The binder covers a surface where a long helix lies beside a beta strand, and reaches onto a second helix and the loop that follows it. This surface belongs to the target, a MarR family transcriptional regulator from Alphaproteobacteria. The binder is a 126-residue nanobody with three binding loops, CDR1 to CDR3. Every structure and binding outcome here is computed, and nothing is measured.

Target: MTKVDVHVAEPFSASRRRILDALAQSDAGETVDEFHIVFPDWTTLASVMTPSRLTLLRHLHAHPGSSVADLARGLKRDDTRVQEDVEALTAAGLIDRDDFGLSAAYSEIRASIAL

Starting design: QVQLVESGGGLVQAGGSLRLSCAVSGRTVSRNDVGWFRQAPGKEREFVAGIKGRNGNTYVADSAKGRFTISRDNAKNSVYLQMDSLKPEDTALYYCAALDGVVVNGIEDEGFYNYWGQGTQVTVSS

Residues are numbered sequentially along each chain, without an antibody numbering scheme.

## Mutant 1: position 100

The aspartate 100 to valine mutant, set against the starting design, is a stronger predicted binder. Both side chains at this CDR3 position rest against the target's helical Leu23. Valine probably suits that nonpolar neighbour better than a carboxylate, which is costly to remove from water. Val100 is carried forward.

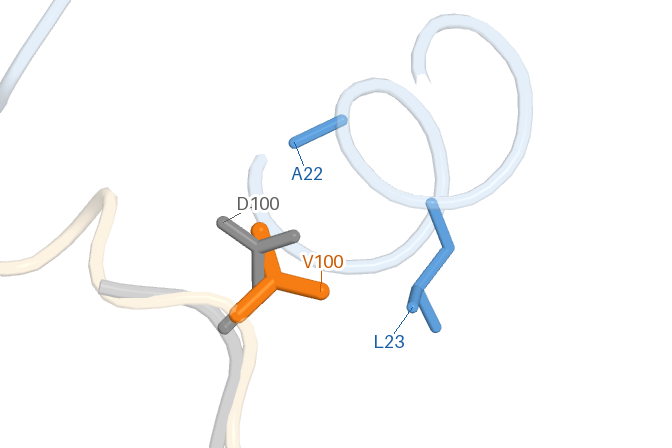
Aspartate 100 (gray) to valine (orange), with target Ala22 and Leu23 (blue). These views use one predicted model apiece and draw its polar contacts as dashes; only those that persist from model to model count as bonds in the text.

## Mutant 2: position 55

Mutating asparagine 55 to serine is predicted to lower binding sharply. In CDR2, Asn55 lies against the target's loop residue Asp96 and hydrogen-bonds to it. Serine may be too short to do the same, but the mutant cannot be placed reliably on the target, so its contacts are unknown. Asn55 stays.

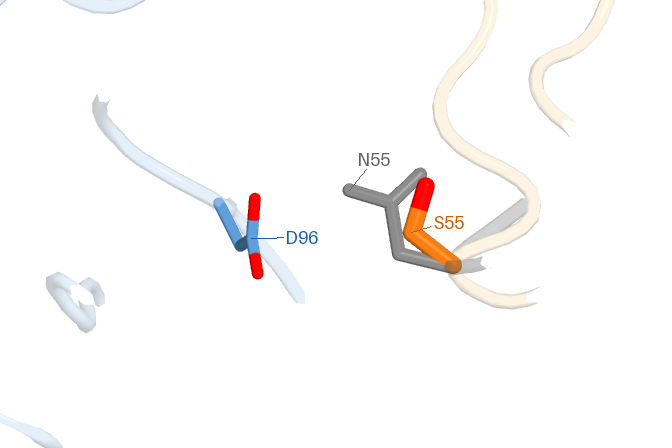
Asparagine 55 to serine, overlaid on the earlier design's pose, with target Asp96.

## Mutant 3: position 111

For glycine 111 to aspartate, predicted binding moves in neither direction. Gly111, in CDR3, only grazes the target's Phe12 and Arg16. Aspartate makes fuller contact with Phe12, but the contact brings no evident benefit, and glycine is retained.

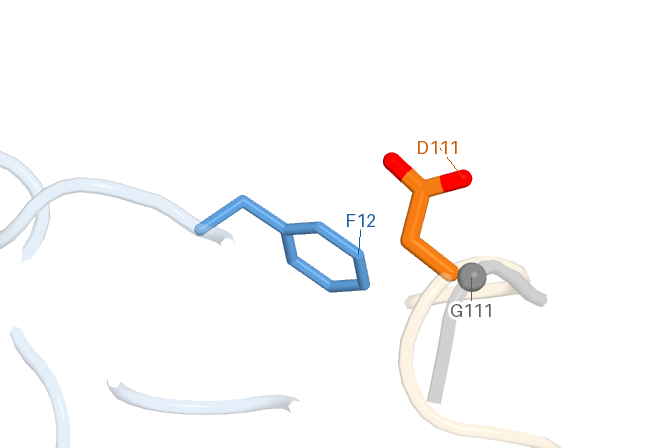
Glycine 111 to aspartate, with target Phe12.

## Mutant 4: position 103

The thing to know about valine 103 to isoleucine is that it strengthens the predicted interaction. Val103, in CDR3, touches Ile19 on the target's helix and Val38 on its strand. Isoleucine keeps both and also reaches the target's Arg18 and His36. Its extra carbon probably fills the space between helix and strand better. Although the binder's Arg54 loses a hydrogen bond to target Tyr106, Ile103 joins Val100 in the best design so far.

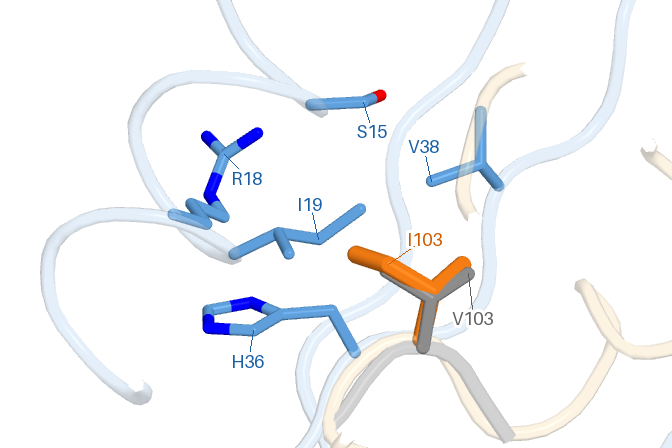
Valine 103 to isoleucine, with target Arg18, Ile19, His36 and Val38.

## Mutant 5: position 54

With arginine 54 changed to histidine, the binder is expected to underperform the best design so far. Arg54, in CDR2, forms a salt bridge with the target's Asp96. Histidine merely brushes that residue and target Tyr106. Shorter and mostly uncharged, it is presumably a poor partner for the carboxylate. Arginine stays.

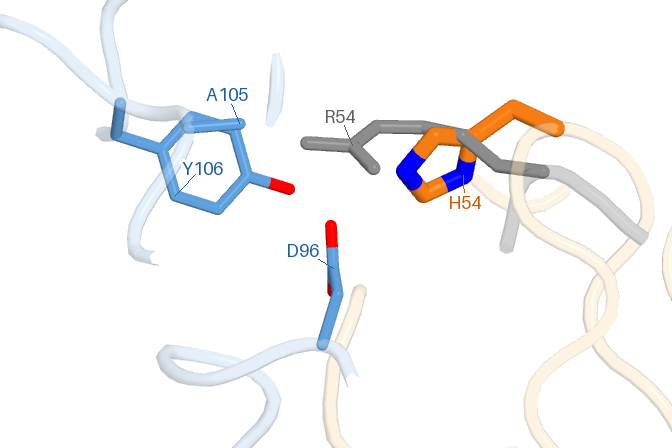
Arginine 54 to histidine, with target Asp96, Ala105 and Tyr106.

## Mutant 6: position 103

Against this target, isoleucine 103 to serine makes for a worse predicted binder. Isoleucine's packing across helix and strand gives way to backbone hydrogen bonds with target Glu34 and His36 and contact with Phe35. The binder also shifts: among other changes, its Arg27 leaves target Ser26 and Asp27 for Asp33. The new contacts apparently cannot replace a bulky nonpolar anchor, and Ile103 remains.

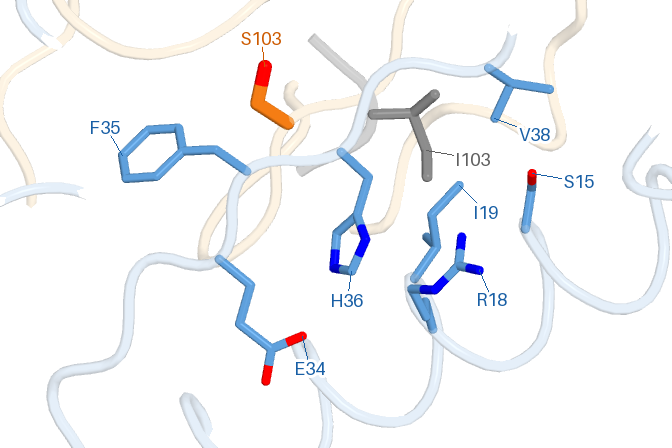
Isoleucine 103 to serine, with target Arg18, Ile19, Glu34, Phe35, His36 and Val38.

## Mutant 7: position 57

The asparagine 57 to aspartate mutant is a far weaker predicted binder than the best design so far. Asn57, in CDR2, hydrogen-bonds to the backbone of target Ile95 and Arg97, whereas the mutant yields no dependable model of the complex. Aspartate lacks the amide's hydrogen-bond donor and would put negative charge near target Asp96, and either could contribute. The mutation is dropped.

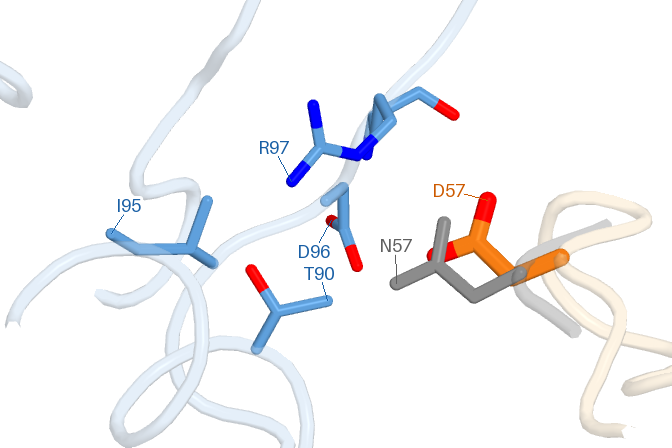
Asparagine 57 to aspartate, with target Ile95, Asp96 and Arg97.

## Mutant 8: position 105

Changing asparagine 105 to methionine greatly lowers computed binding. Asn105, in CDR3, sits against target Ile37 and Ala92 and hydrogen-bonds to the backbone of Val38. The mutant's placement is uncertain, but a longer, nonpolar side chain would plausibly forfeit that bond. Asn105 is kept.

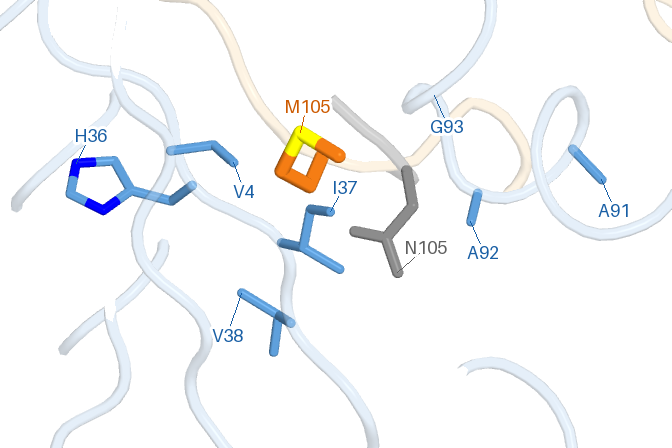
Asparagine 105 to methionine, overlaid on the earlier design's pose, with target Ile37, Val38 and Ala92.

## Mutant 9: position 27

For arginine 27 to tyrosine, the direction of predicted binding is downward. From CDR1, Arg27 hydrogen-bonds to target Ser26 and pairs with the charge of Asp27. Tyrosine finds no lasting contact, which suggests that this spot calls for a flexible, positive side chain. The binder's Val100 and Val104 also lose touch with target Ala22 and Gly93, respectively. Arg27 stays.

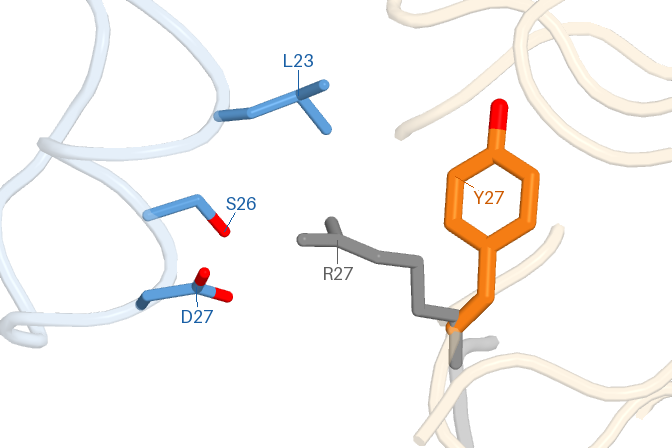
Arginine 27 to tyrosine, with target Leu23, Ser26 and Asp27.

## Mutant 10: position 112

The point about phenylalanine 112 to tyrosine is that it weakens the modelled interaction. Either ring at this CDR3 position lies against target Phe12, Ser15 and Ile19, and the binder's Arg54 even regains its hydrogen bond to target Tyr106. The contacts do not explain the loss. Phe112 remains.

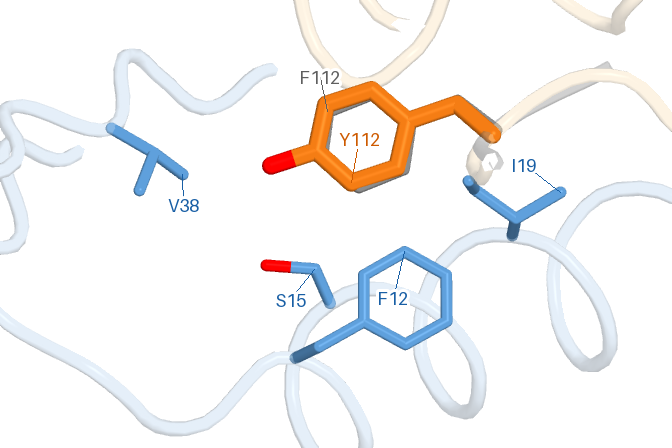
Phenylalanine 112 to tyrosine, with target Phe12, Ser15 and Ile19.

## Mutant 11: position 57

As long as it carries asparagine 57 to leucine, the binder is expected to trail the best design so far. Leucine trades the hydrogen bonds to the target's loop backbone for contact with Thr90. The binder's Val100 and Ile103 also lose contact with target Ala22 and Arg18, respectively. Together with the aspartate result, this suggests that the amide matters, and Asn57 is kept.

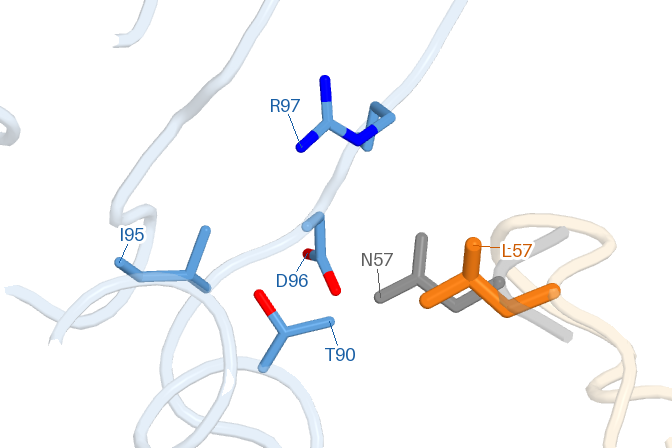
Asparagine 57 to leucine, with target Thr90, Ile95 and Arg97.

## Mutant 12: position 102

Valine 102 to asparagine makes for a better predicted binder. This CDR3 residue keeps its contact with target Ala22 and its backbone pairing with His36. It gives up packing against target Ile19 and gains a hydrogen bond to the backbone of Arg18. The amide probably pays its way because it finds a polar partner on the helix. Asn102 is carried forward with Val100 and Ile103.

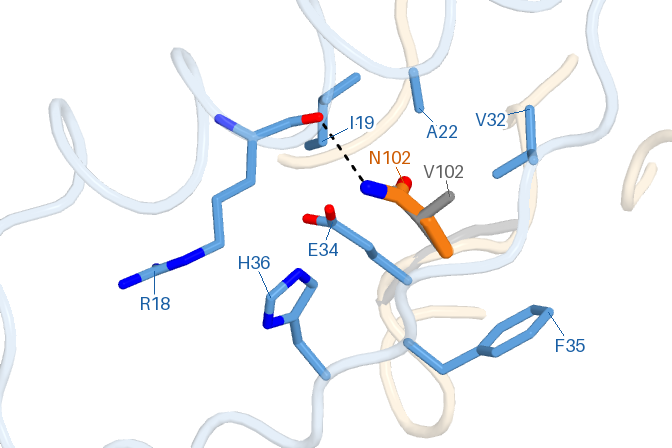
Valine 102 to asparagine, with target Arg18, Ile19, Ala22 and His36.

## Mutant 13: position 105

The asparagine 105 to alanine mutant, set against the best design so far, is a much weaker predicted binder. No trustworthy bound arrangement emerges. Alanine offers less surface to target Ile37 and Ala92 and, like methionine, lacks the amide that bonds to the Val38 backbone. That shared lack is the likeliest explanation, and Asn105 stays.

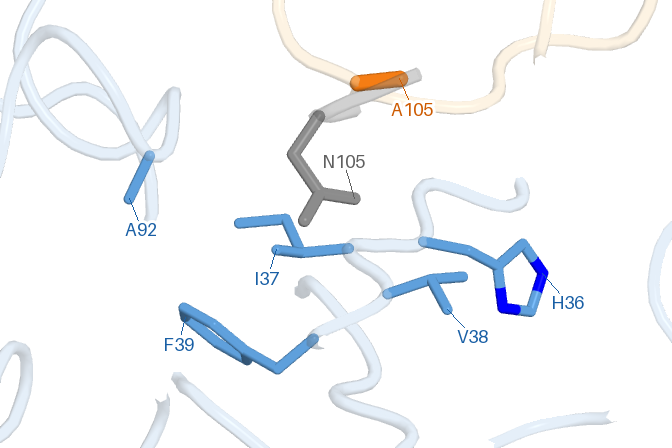
Asparagine 105 to alanine, with target Ile37, Val38 and Ala92.

## Mutant 14: position 54

Mutating arginine 54 to glycine is expected to lower binding steeply. The salt bridge to target Asp96 disappears with no stable contact in its place, and the binder's Asn57 loses its bond to target Ile95. Glycine's flexibility may also loosen CDR2. The mutation is discarded.

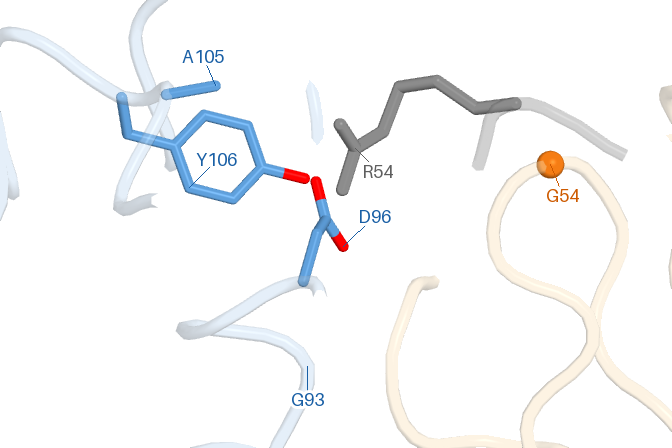
Arginine 54 to glycine, with target Gly93, Asp96 and Tyr106.

## Mutant 15: position 111

For glycine 111 to leucine, predicted binding stays about level. Leucine rests on target Phe12, which glycine only skims, and the binder's Arg54 gains a hydrogen bond to target Tyr106. As with aspartate here, more contact need not mean a better design. Gly111 is retained.

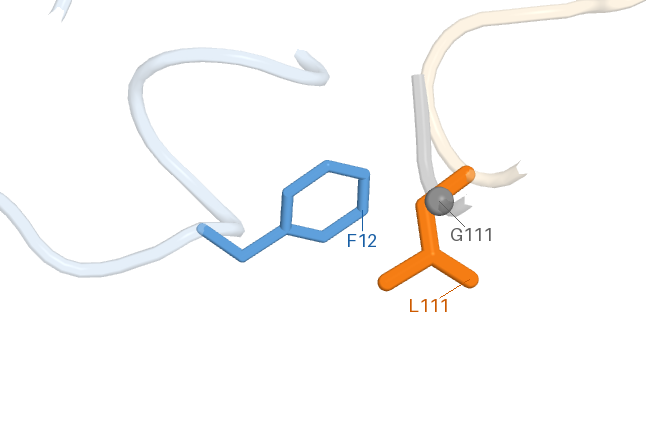
Glycine 111 to leucine, with target Phe12.

## Mutant 16: position 54

The thing to know about arginine 54 to asparagine is that it greatly weakens the predicted interaction. Short and neutral, asparagine holds neither Asp96 nor any other target residue. The binder's Asn57 loses both bonds to the target backbone, and its Tyr59 loses contact with target Ala91. The salt bridge therefore seems to steady neighbouring CDR2 contacts too. Arg54 stays.

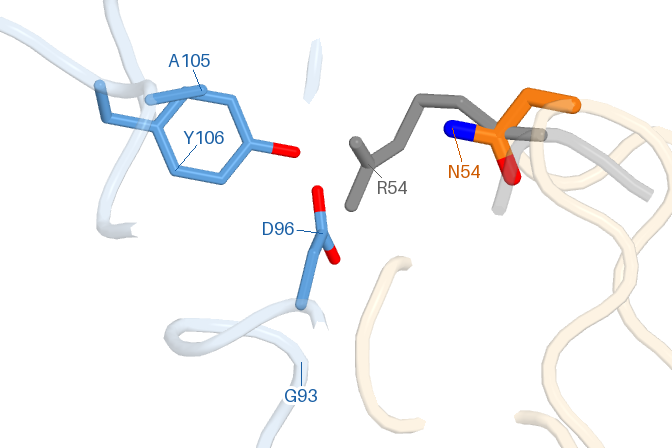
Arginine 54 to asparagine, with target Gly93, Asp96 and Tyr106.

## What the target wants

The best design overall combines aspartate 100 to valine, valine 102 to asparagine and valine 103 to isoleucine. It is predicted to bind far better than the starting design, with moderate confidence in the modelled interface.

Final design: QVQLVESGGGLVQAGGSLRLSCAVSGRTVSRNDVGWFRQAPGKEREFVAGIKGRNGNTYVADSAKGRFTISRDNAKNSVYLQMDSLKPEDTALYYCAALVGNIVNGIEDEGFYNYWGQGTQVTVSS

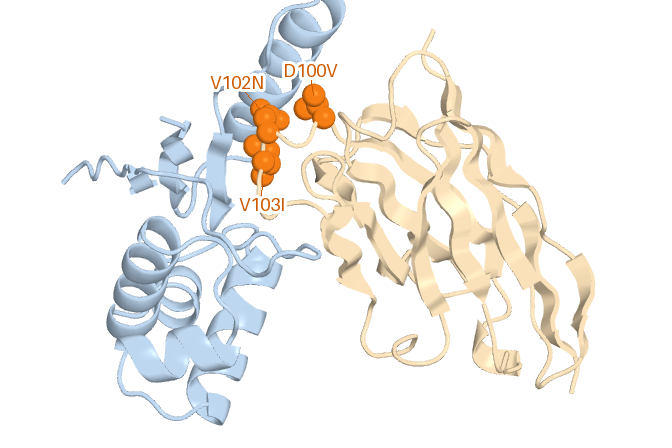
The final complex, with the target pale blue, the binder pale orange and the side chains that differ from the start as orange spheres.

Along the target's long helix and strand, the predictions favor a CDR3 that mixes nonpolar packing with well-placed amides. The binder's Val100 covers target Ala22 and Leu23, Ile103 spans target Ile19 and Val38, and Phe112 meets target Phe12. The binder's Asn102 and Asn105 hydrogen-bond to the target backbone. Elsewhere, the predictions favor arginines at binder positions 27 and 54, facing target Asp27 and Asp96, and asparagines at 55 and 57, gripping the loop around Asp96.

They argue against replacing those arginines or the amides at 55, 57 and 105, against a small polar residue at 103, and against adding a hydroxyl to the ring at 112. Position 111 tolerates both a charged and a nonpolar side chain, with no predicted gain from either.